Designing a minibinder against an ABM domain-containing protein

The target is an ABM domain-containing protein from Bacillales.

Target sequence: MIVIHAYFDIKPEKRERFLEQIQPLIKSSKAEEGNITYHLYEDTKIPTKFIMVEEWKDEAAVEFHNNTDEFIHFGSISSEFFVNPVKVYQFAVSKKN

Starting binder sequence: SLAEKFINSLSDSEKQSLAQNLKLFVEMYPEYKDLSPAELFKEIVEFIDGLSSSEMQQNRFLFYFFKSLAKRYKEFEASQ

Predicted structure:
């Protein structure tokens, strides 16, 4: 299983548009066969800071996701939203009981 | 150039997205700052071809955008 944490630091004036424009990506990502979870969370104190928490079956599922039209489209429009580059951390994990 | 021809064939919204992402690329790699958009785009096609999957992950939105556009450029080039 692959876990991804993607940290977004959004310009205050772009927050509403960012939230609108990321919804198609969230919807399509949750529908992908290789997706386990795909959730966007907002910081409770700083409403311009977000984390996408993603769980994928394997690295092939991640590669498929990164090549989807919805992912590429978001990449085509997203540079205007960010105060800082998106920070992405990827972990290869196993679930233990 | 063939790269200029390809870029000119893009829609206005695609041209705007390309211009914004070229600017972001130069912010990350200032050694490319003196290239024209067409020259820069050609360099990025080669740059993307040289990246591993791990390196692509470091800036997924930017790099997969260029990977997709580079694929379209290569198809355009093959059709000439």
């Amino acid at each position: 299983m692959i876990v991804i944490h993607a940290y977004f630091d959004i310009k205050p004036e772009k927050r509403e548009r960012f939230l609108e424009q990321i919804q198609p990506l969230i919807k399509s990502s949750k529908a992908e066969e290789g997706n386990i979870t795909y959730h966007l969370y907002e910081d409770t104190k700083i409403p311009t800071k977000f984390i996408m928490v993603e769980e994928w079956k394997d690295e092939a599922a991640v590669e498929f996701h990164n090549n989807t039209d919805e992912f590429i489209h978001f990449g085509s429009i997203s540079s205007e939203f960010f105060v800082n580059p998106v920070k992405v951390y990827q972990f290869a994990v196993s679930k233990k009981n | 150039s063939l790269a200029e021809k390809f870029i000119n064939s893009l829609s206005d919204s695609e041209k705007q997205s390309l211009a914004q992402n070229l600017k972001l690329f130069v912010e990350m790699y200032p050694e490319y700052k003196d290239l024209s958009p067409a020259e820069l785009f050609k360099e990025i096609v080669e740059f993307i071809d040289g990246l591993s999957s791990s390196e692509m992950q470091q800036n997924r939105f930017l790099f997969y955008f260029f990977k997709s556009l580079a694929k379209r450029y290569k198809e355009f080039e093959a059709s000439q």

Every structure and outcome here comes from computation, and none has been measured in an experiment.

Design 1. Is the S17Q+S68M variant of the starting binder predicted to bind the target more strongly?

Result: No, it is predicted to bind far more weakly. In binder helix 2, S17 rests against target S76 and hydrogen bonds to its backbone, while Q17 keeps the contact without the bond. In helix 5, M68 meets target I72 just as serine does. The longer side chains may fit poorly, but their effects cannot be separated. The starting binder remains the working design.

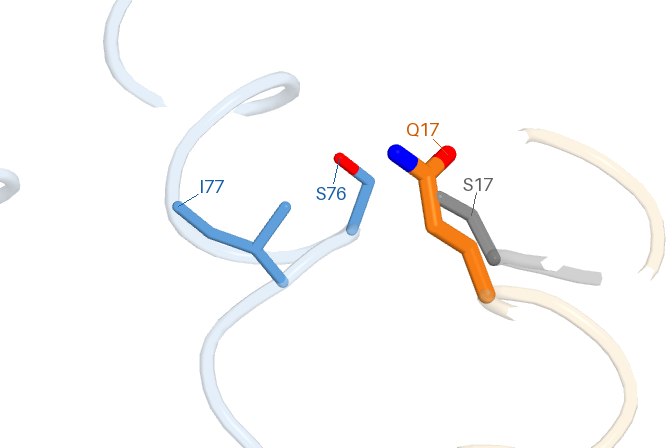
S17Q near target S76 and I77, with the old side chain in gray, the new one in orange and target residues in blue. In every panel, a dashed line is a polar contact in that particular model; the text follows the consensus of the predictions, so the two can differ.

Design 2. True or false: L24N+F65I would boost the binder's predicted affinity.

Result: False; predicted affinity drops sharply. In helix 2, N24 makes a hydrogen bond to target S79, which leucine only grazes. In helix 5, I65 touches target G75 as well as S76. However, binder S17 loses its packing against target S76, binder N21 its bond to target G75, and binder F61 its contact with target L25. Trading a flat ring for a branched side chain may change how the helices sit, though L24N could also contribute. Neither mutation is kept.

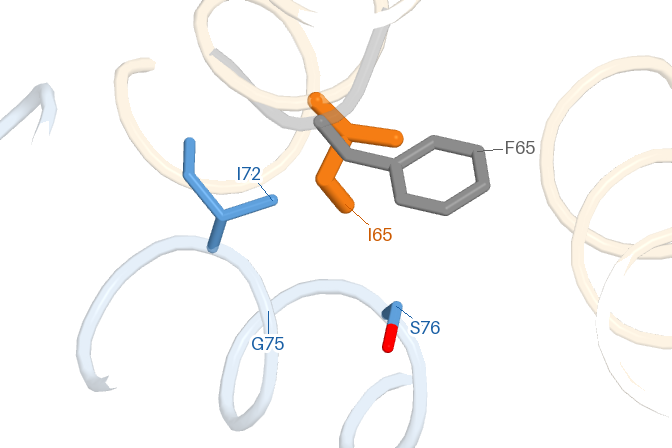
F65I beside target I72, G75 and S76.

Design 3. Does F61Y+K67P reduce the binder's predicted affinity?

Result: Yes, it greatly reduces predicted affinity. Both positions lie in helix 5, where F61 sits among target F8, L25, F71, F74, G75 and V86, and K67 forms a salt bridge with target E63. The variant cannot be placed reliably on the target, so its contacts are unknown. Proline is the likely culprit, since it removes the positive charge and lacks the backbone hydrogen that a helix needs. The working design is unchanged.

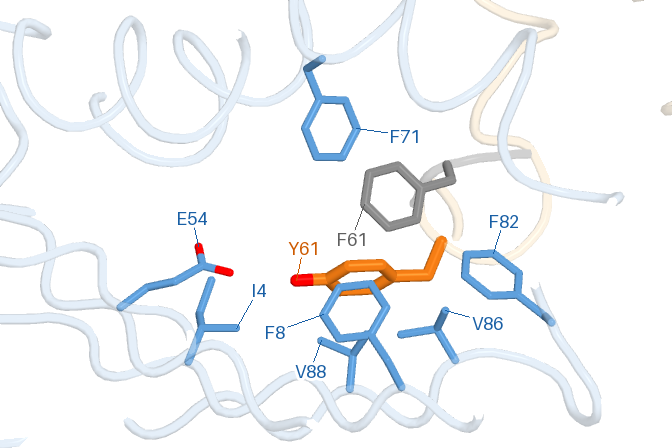
F61Y, with the variant laid onto the earlier design's pose, near target F8, E54, F71 and V86.

Design 4. Would ordering S53K+F61Y be expected to give me a better binder than I have now?

Result: Yes, a better binder is predicted. Y61 keeps a ring against target F8, F71, F74 and V86, though it gives up target L25 and G75, and binder N21 loses its bond to the G75 backbone. In helix 4, S53 has no consistent partner, whereas K53 just reaches target E63. Tyrosine may suit this hydrophobic patch, and lysine may add some charge attraction, but neither earns the credit alone. Its tolerance of Y61 also points to proline as the trouble in design 3. Both mutations enter the working design.

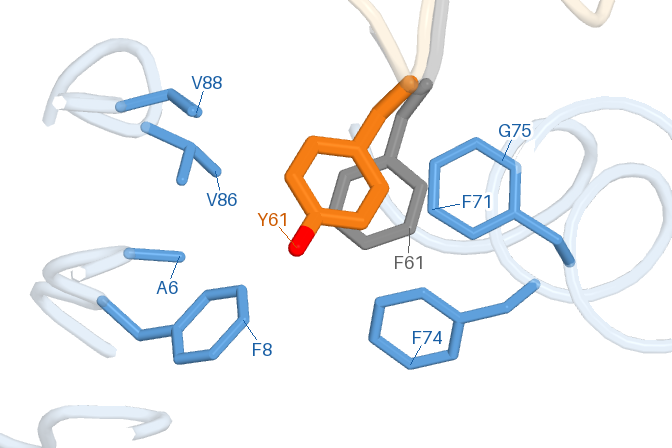
F61Y among target F8, F71, F74 and V86.

Design 5. Is the L24Y variant predicted to bind more strongly than the working design?

Result: Yes, stronger binding is predicted. Leucine at this helix 2 position hardly reaches target S79, while tyrosine lies against it. Nearby, binder N21 regains its hydrogen bond to the target G75 backbone and adds one to S79. The larger ring plausibly closes a gap, and its hydroxyl suits a partly polar surface. L24Y joins S53K and F61Y in the working design.

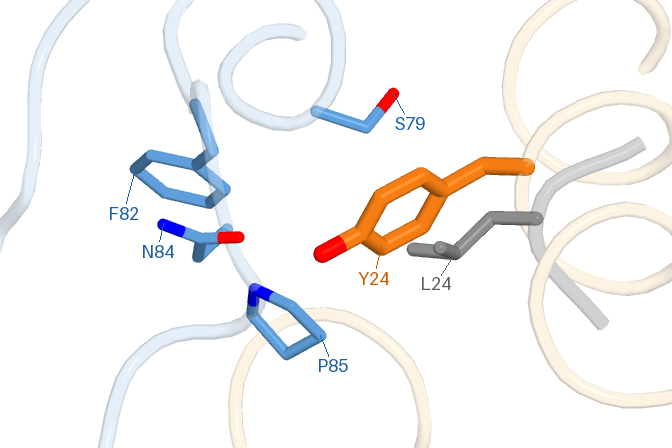
L24Y beside target S79, F82, N84 and P85.

Design 6. True or false: Y64N+K67R would raise the computed affinity.

Result: False; computed affinity falls a long way. In helix 5, Y64 spreads across target E63, N66, N67 and F71 and hydrogen bonds to E63. The smaller N64 touches only target F71 and I72. R67 exchanges the salt bridge to target E63 for hydrogen bonds to N67 and the N66 backbone, and contacts along binder helix 2 also rearrange. Losing both the broad ring and these links to E63 probably outweighs the new bonds. The pair is dropped.

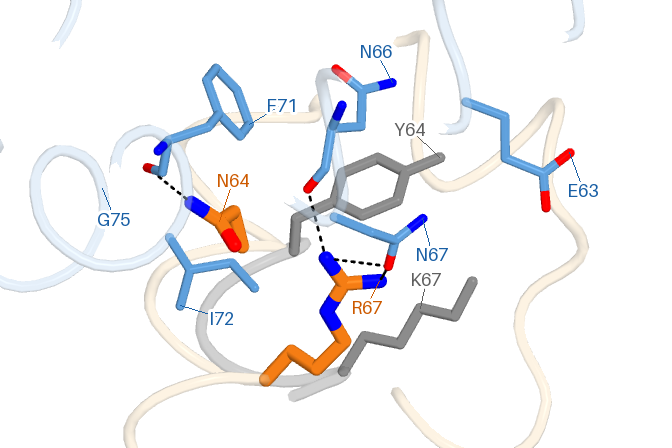
Y64N+K67R near target E63, N66, N67, F71 and I72.

Design 7. Does N21S+Y61T lower the modelled affinity?

Result: Yes, modelled affinity goes down. Binder N21 hydrogen bonds to target S79 and the backbone of G75 and S76, but the shorter serine only brushes S76 and S79. T61 still meets target F71 and F74 but loses F8 and V86. Both replacements seem too short to do the same work, and either could account for the decline. The working design keeps N21 and Y61.

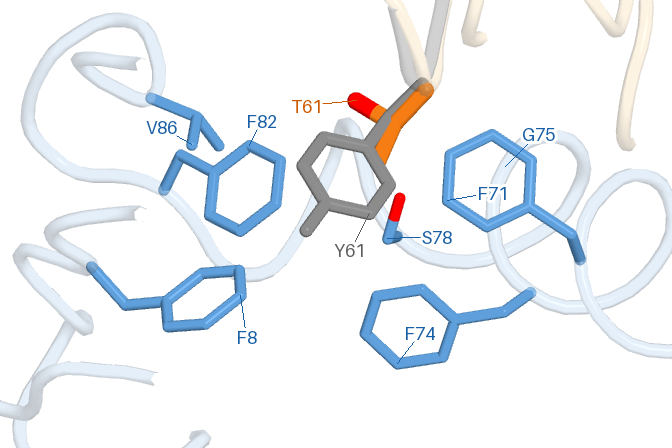
Y61T among target F8, F71, F74 and V86.

Design 8. Would ordering M28L give me a better binder, according to the prediction?

Result: No, a roughly equivalent binder is predicted. M28, in helix 2, skims target P85, and leucine sits more closely against it. A nonpolar side chain suits the proline ring, but this small contact appears to add little. M28 stays.

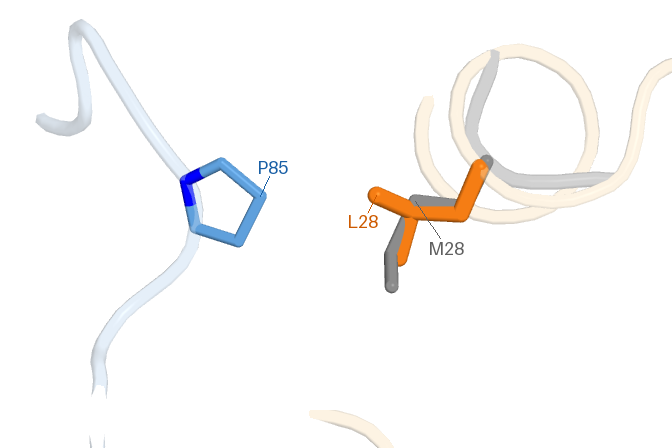
M28L next to target P85.

Design 9. Is the Y24W+F65L variant predicted to bind more tightly?

Result: No, it is predicted to bind more weakly. W24 extends beyond target S79 to F82, N84 and P85, and L65 retains the contact with target S76. Meanwhile, binder N21 loses its bonds to target G75 and S79, and binder S17 no longer nestles against target S76. The bulky tryptophan may displace helix 2, or position 65 may need its ring, as design 2 also suggests. Neither mutation is carried forward.

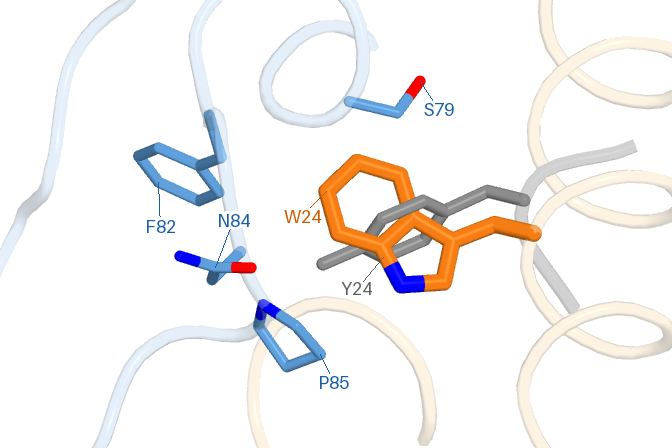
Y24W beside target S79, F82, N84 and P85.

Design 10. True or false: F65Y would boost the predicted affinity.

Result: False; predicted affinity stays about level. Tyrosine lies against target S76 as phenylalanine does, and its hydroxyl finds no bonding partner on the target. Binder S17 and N21 lose their hydrogen bonds to the backbone of target S76 and G75, respectively, at no evident cost. This fits the idea that an aromatic ring is what position 65 needs. The working design retains F65.

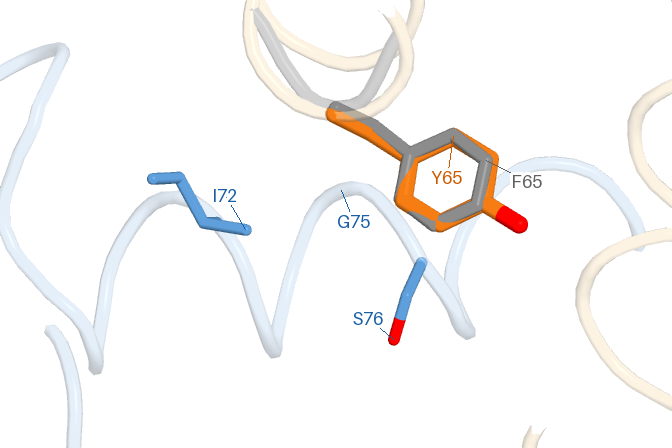
F65Y beside target I72, G75 and S76.

Design 11. Does Q20N reduce the binder's computed affinity?

Result: No, it leaves computed affinity much as it is. In helix 2, both glutamine and the shorter asparagine make only glancing contact with target S79 and E80. An amide so loosely engaged probably has little to lose by being shortened. Q20 stays.

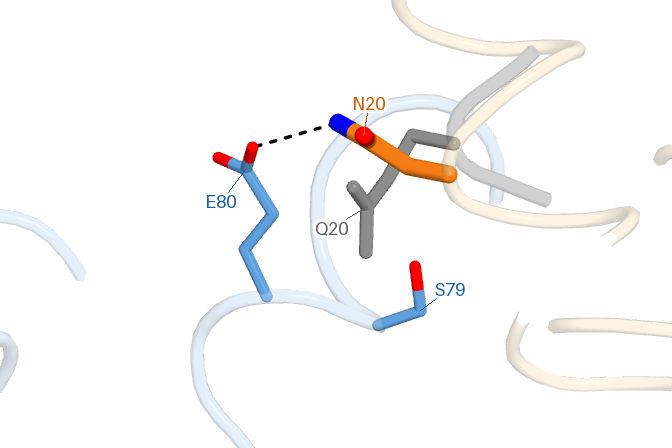
Q20N near target S79 and E80.

Design 12. If I order R60W, should I expect a better binder?

Result: No, a far worse binder is predicted. In helix 5, R60 forms a salt bridge with target E54 while lying against F71 and V88. Tryptophan keeps those nonpolar contacts, reaches target I4 and hydrogen bonds to N66, but cannot pair with the charge of E54. Neighbours also shift: binder Q57 loses its bond to target N66, and binder Y64 bonds there instead while easing away from target E63 and N67. The lost charge pair, perhaps along with the added bulk, is the likely cause. R60 stays.

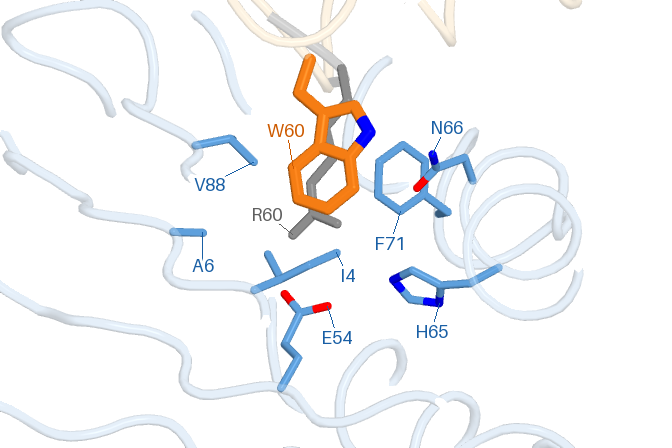
R60W among target I4, E54, N66, F71 and V88.

Design 13. Is the N59Q variant predicted to bind the target more strongly?

Result: No, predicted binding is comparable. N59 sits in the loop before helix 5 and has no lasting contact with the target. The longer glutamine forms a hydrogen bond to the backbone of target V86, which may do little more than replace a bond to water. The mutation is not kept.

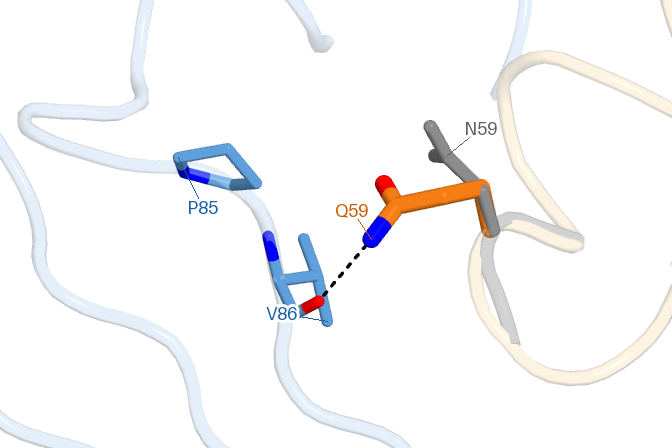
N59Q near target P85 and V86.

Design 14. True or false: Q57L would increase the modelled affinity.

Result: False; modelled affinity is about the same. Q57, in helix 4, hydrogen bonds to target N66 and Q90. Leucine instead leans on target V88 and Q90, while binder R60 picks up a bond to N66. Nonpolar contact and the replacement bond may offset what is lost. Q57 remains in the working design.

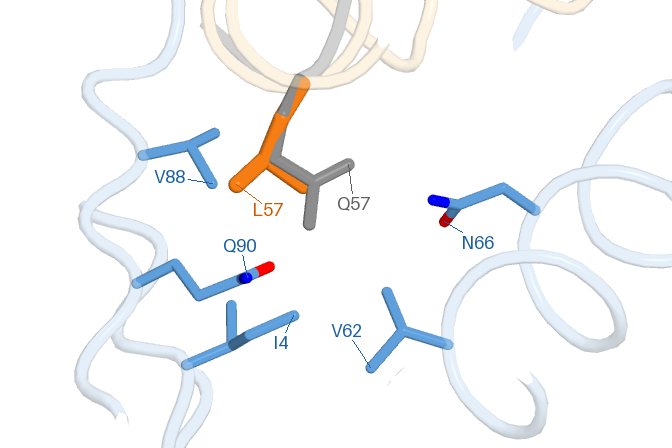
Q57L near target N66, V88 and Q90.

Design 15. Does Y61I+Y64Q reduce the predicted affinity?

Result: Yes, predicted affinity falls steeply. I61 holds on to target F71, F74 and V86 but misses F8. Q64 touches target N66 and F71 and bonds to N67, yet lets go of E63, and binder K67 loses its salt bridge to E63 as well. The mutations are not separated here, but together with designs 6 and 7 they suggest that smaller side chains replace these helix 5 rings poorly. Both tyrosines stay.

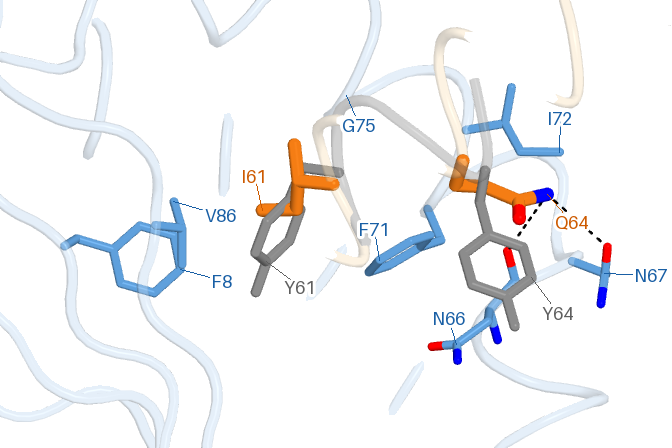
Y61I+Y64Q near target F8, N66, N67, F71 and V86.

Design 16. Would ordering K53R be expected to improve on the binder I have?

Result: No, an equivalent binder is expected. K53 only just reaches target E63, whereas arginine settles against it and forms a salt bridge. Binder Y64 and K67 already engage E63, which may leave little for another partner to add. K53 is retained.

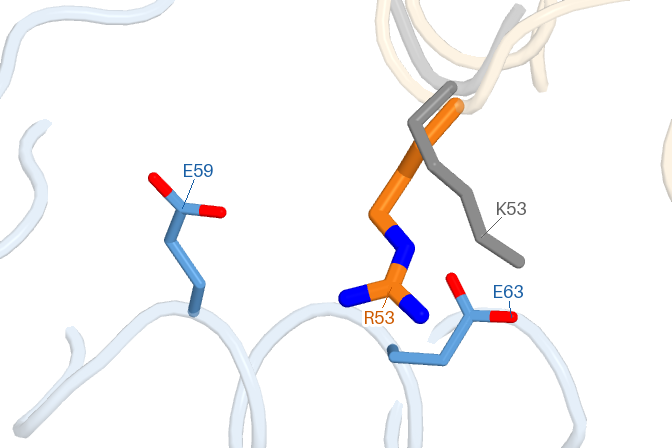
K53R near target E59 and E63.

Design 17. Is the S17L variant predicted to hold the target more tightly?

Result: No, its predicted binding is similar. Leucine gives up serine's hydrogen bond to the target S76 backbone but contacts both S76 and I77. Binder N21 also loses its bonds to target G75 and S79. The added nonpolar contact may compensate, or these bonds may matter little. Either way, the lost S17 bond alone is unlikely to explain design 1. S17 stays.

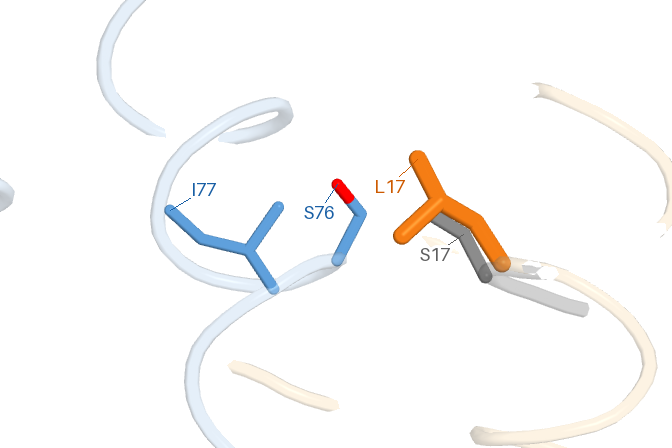
S17L beside target S76 and I77.

The best binder overall is design 5, which carries L24Y+S53K+F61Y. It is predicted to bind more strongly than the starting binder, and its interface is modelled with confidence.

Final binder sequence: SLAEKFINSLSDSEKQSLAQNLKYFVEMYPEYKDLSPAELFKEIVEFIDGLSKSEMQQNRYLFYFFKSLAKRYKEFEASQ

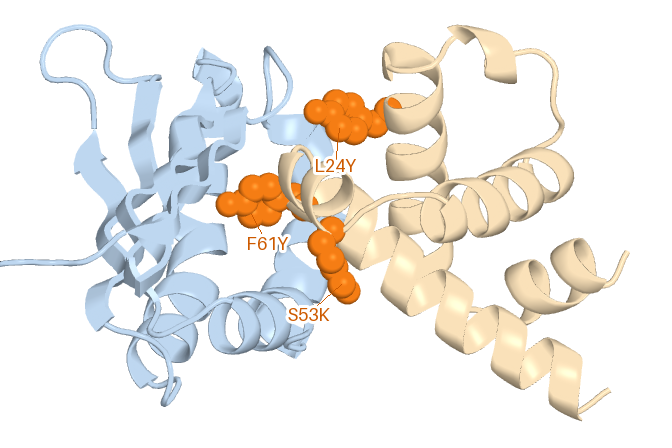
The whole final complex, with the target in pale blue, the binder in pale orange and the side chains of L24Y+S53K+F61Y as orange spheres.

Against this target, the predictions favor an interface built around binder helix 5. Position 60 does best with arginine, which pairs with target E54 and lies along F71 and V88. Aromatic rings are favored at 61, facing target F8, F71, F74 and V86, at 64, spanning target E63 to F71, and at 65, against target S76. Binder K67 supplies a positive charge for target E63. The case for R60 rests on a single mutation, while the losses at the other positions come from pairs and are less certain.

On binder helix 2, the predictions favor tyrosine over leucine at 24, against target S79, with N21 nearby to offer hydrogen bonds. Lysine and arginine serve about equally at 53, and the single mutations tried at 17, 20, 28, 57 and 59 make little difference, even when they add a contact. The changes to avoid, as modelled, are a bulky neutral residue at 60, proline within helix 5, and the replacement of that helix's aromatic rings with smaller side chains.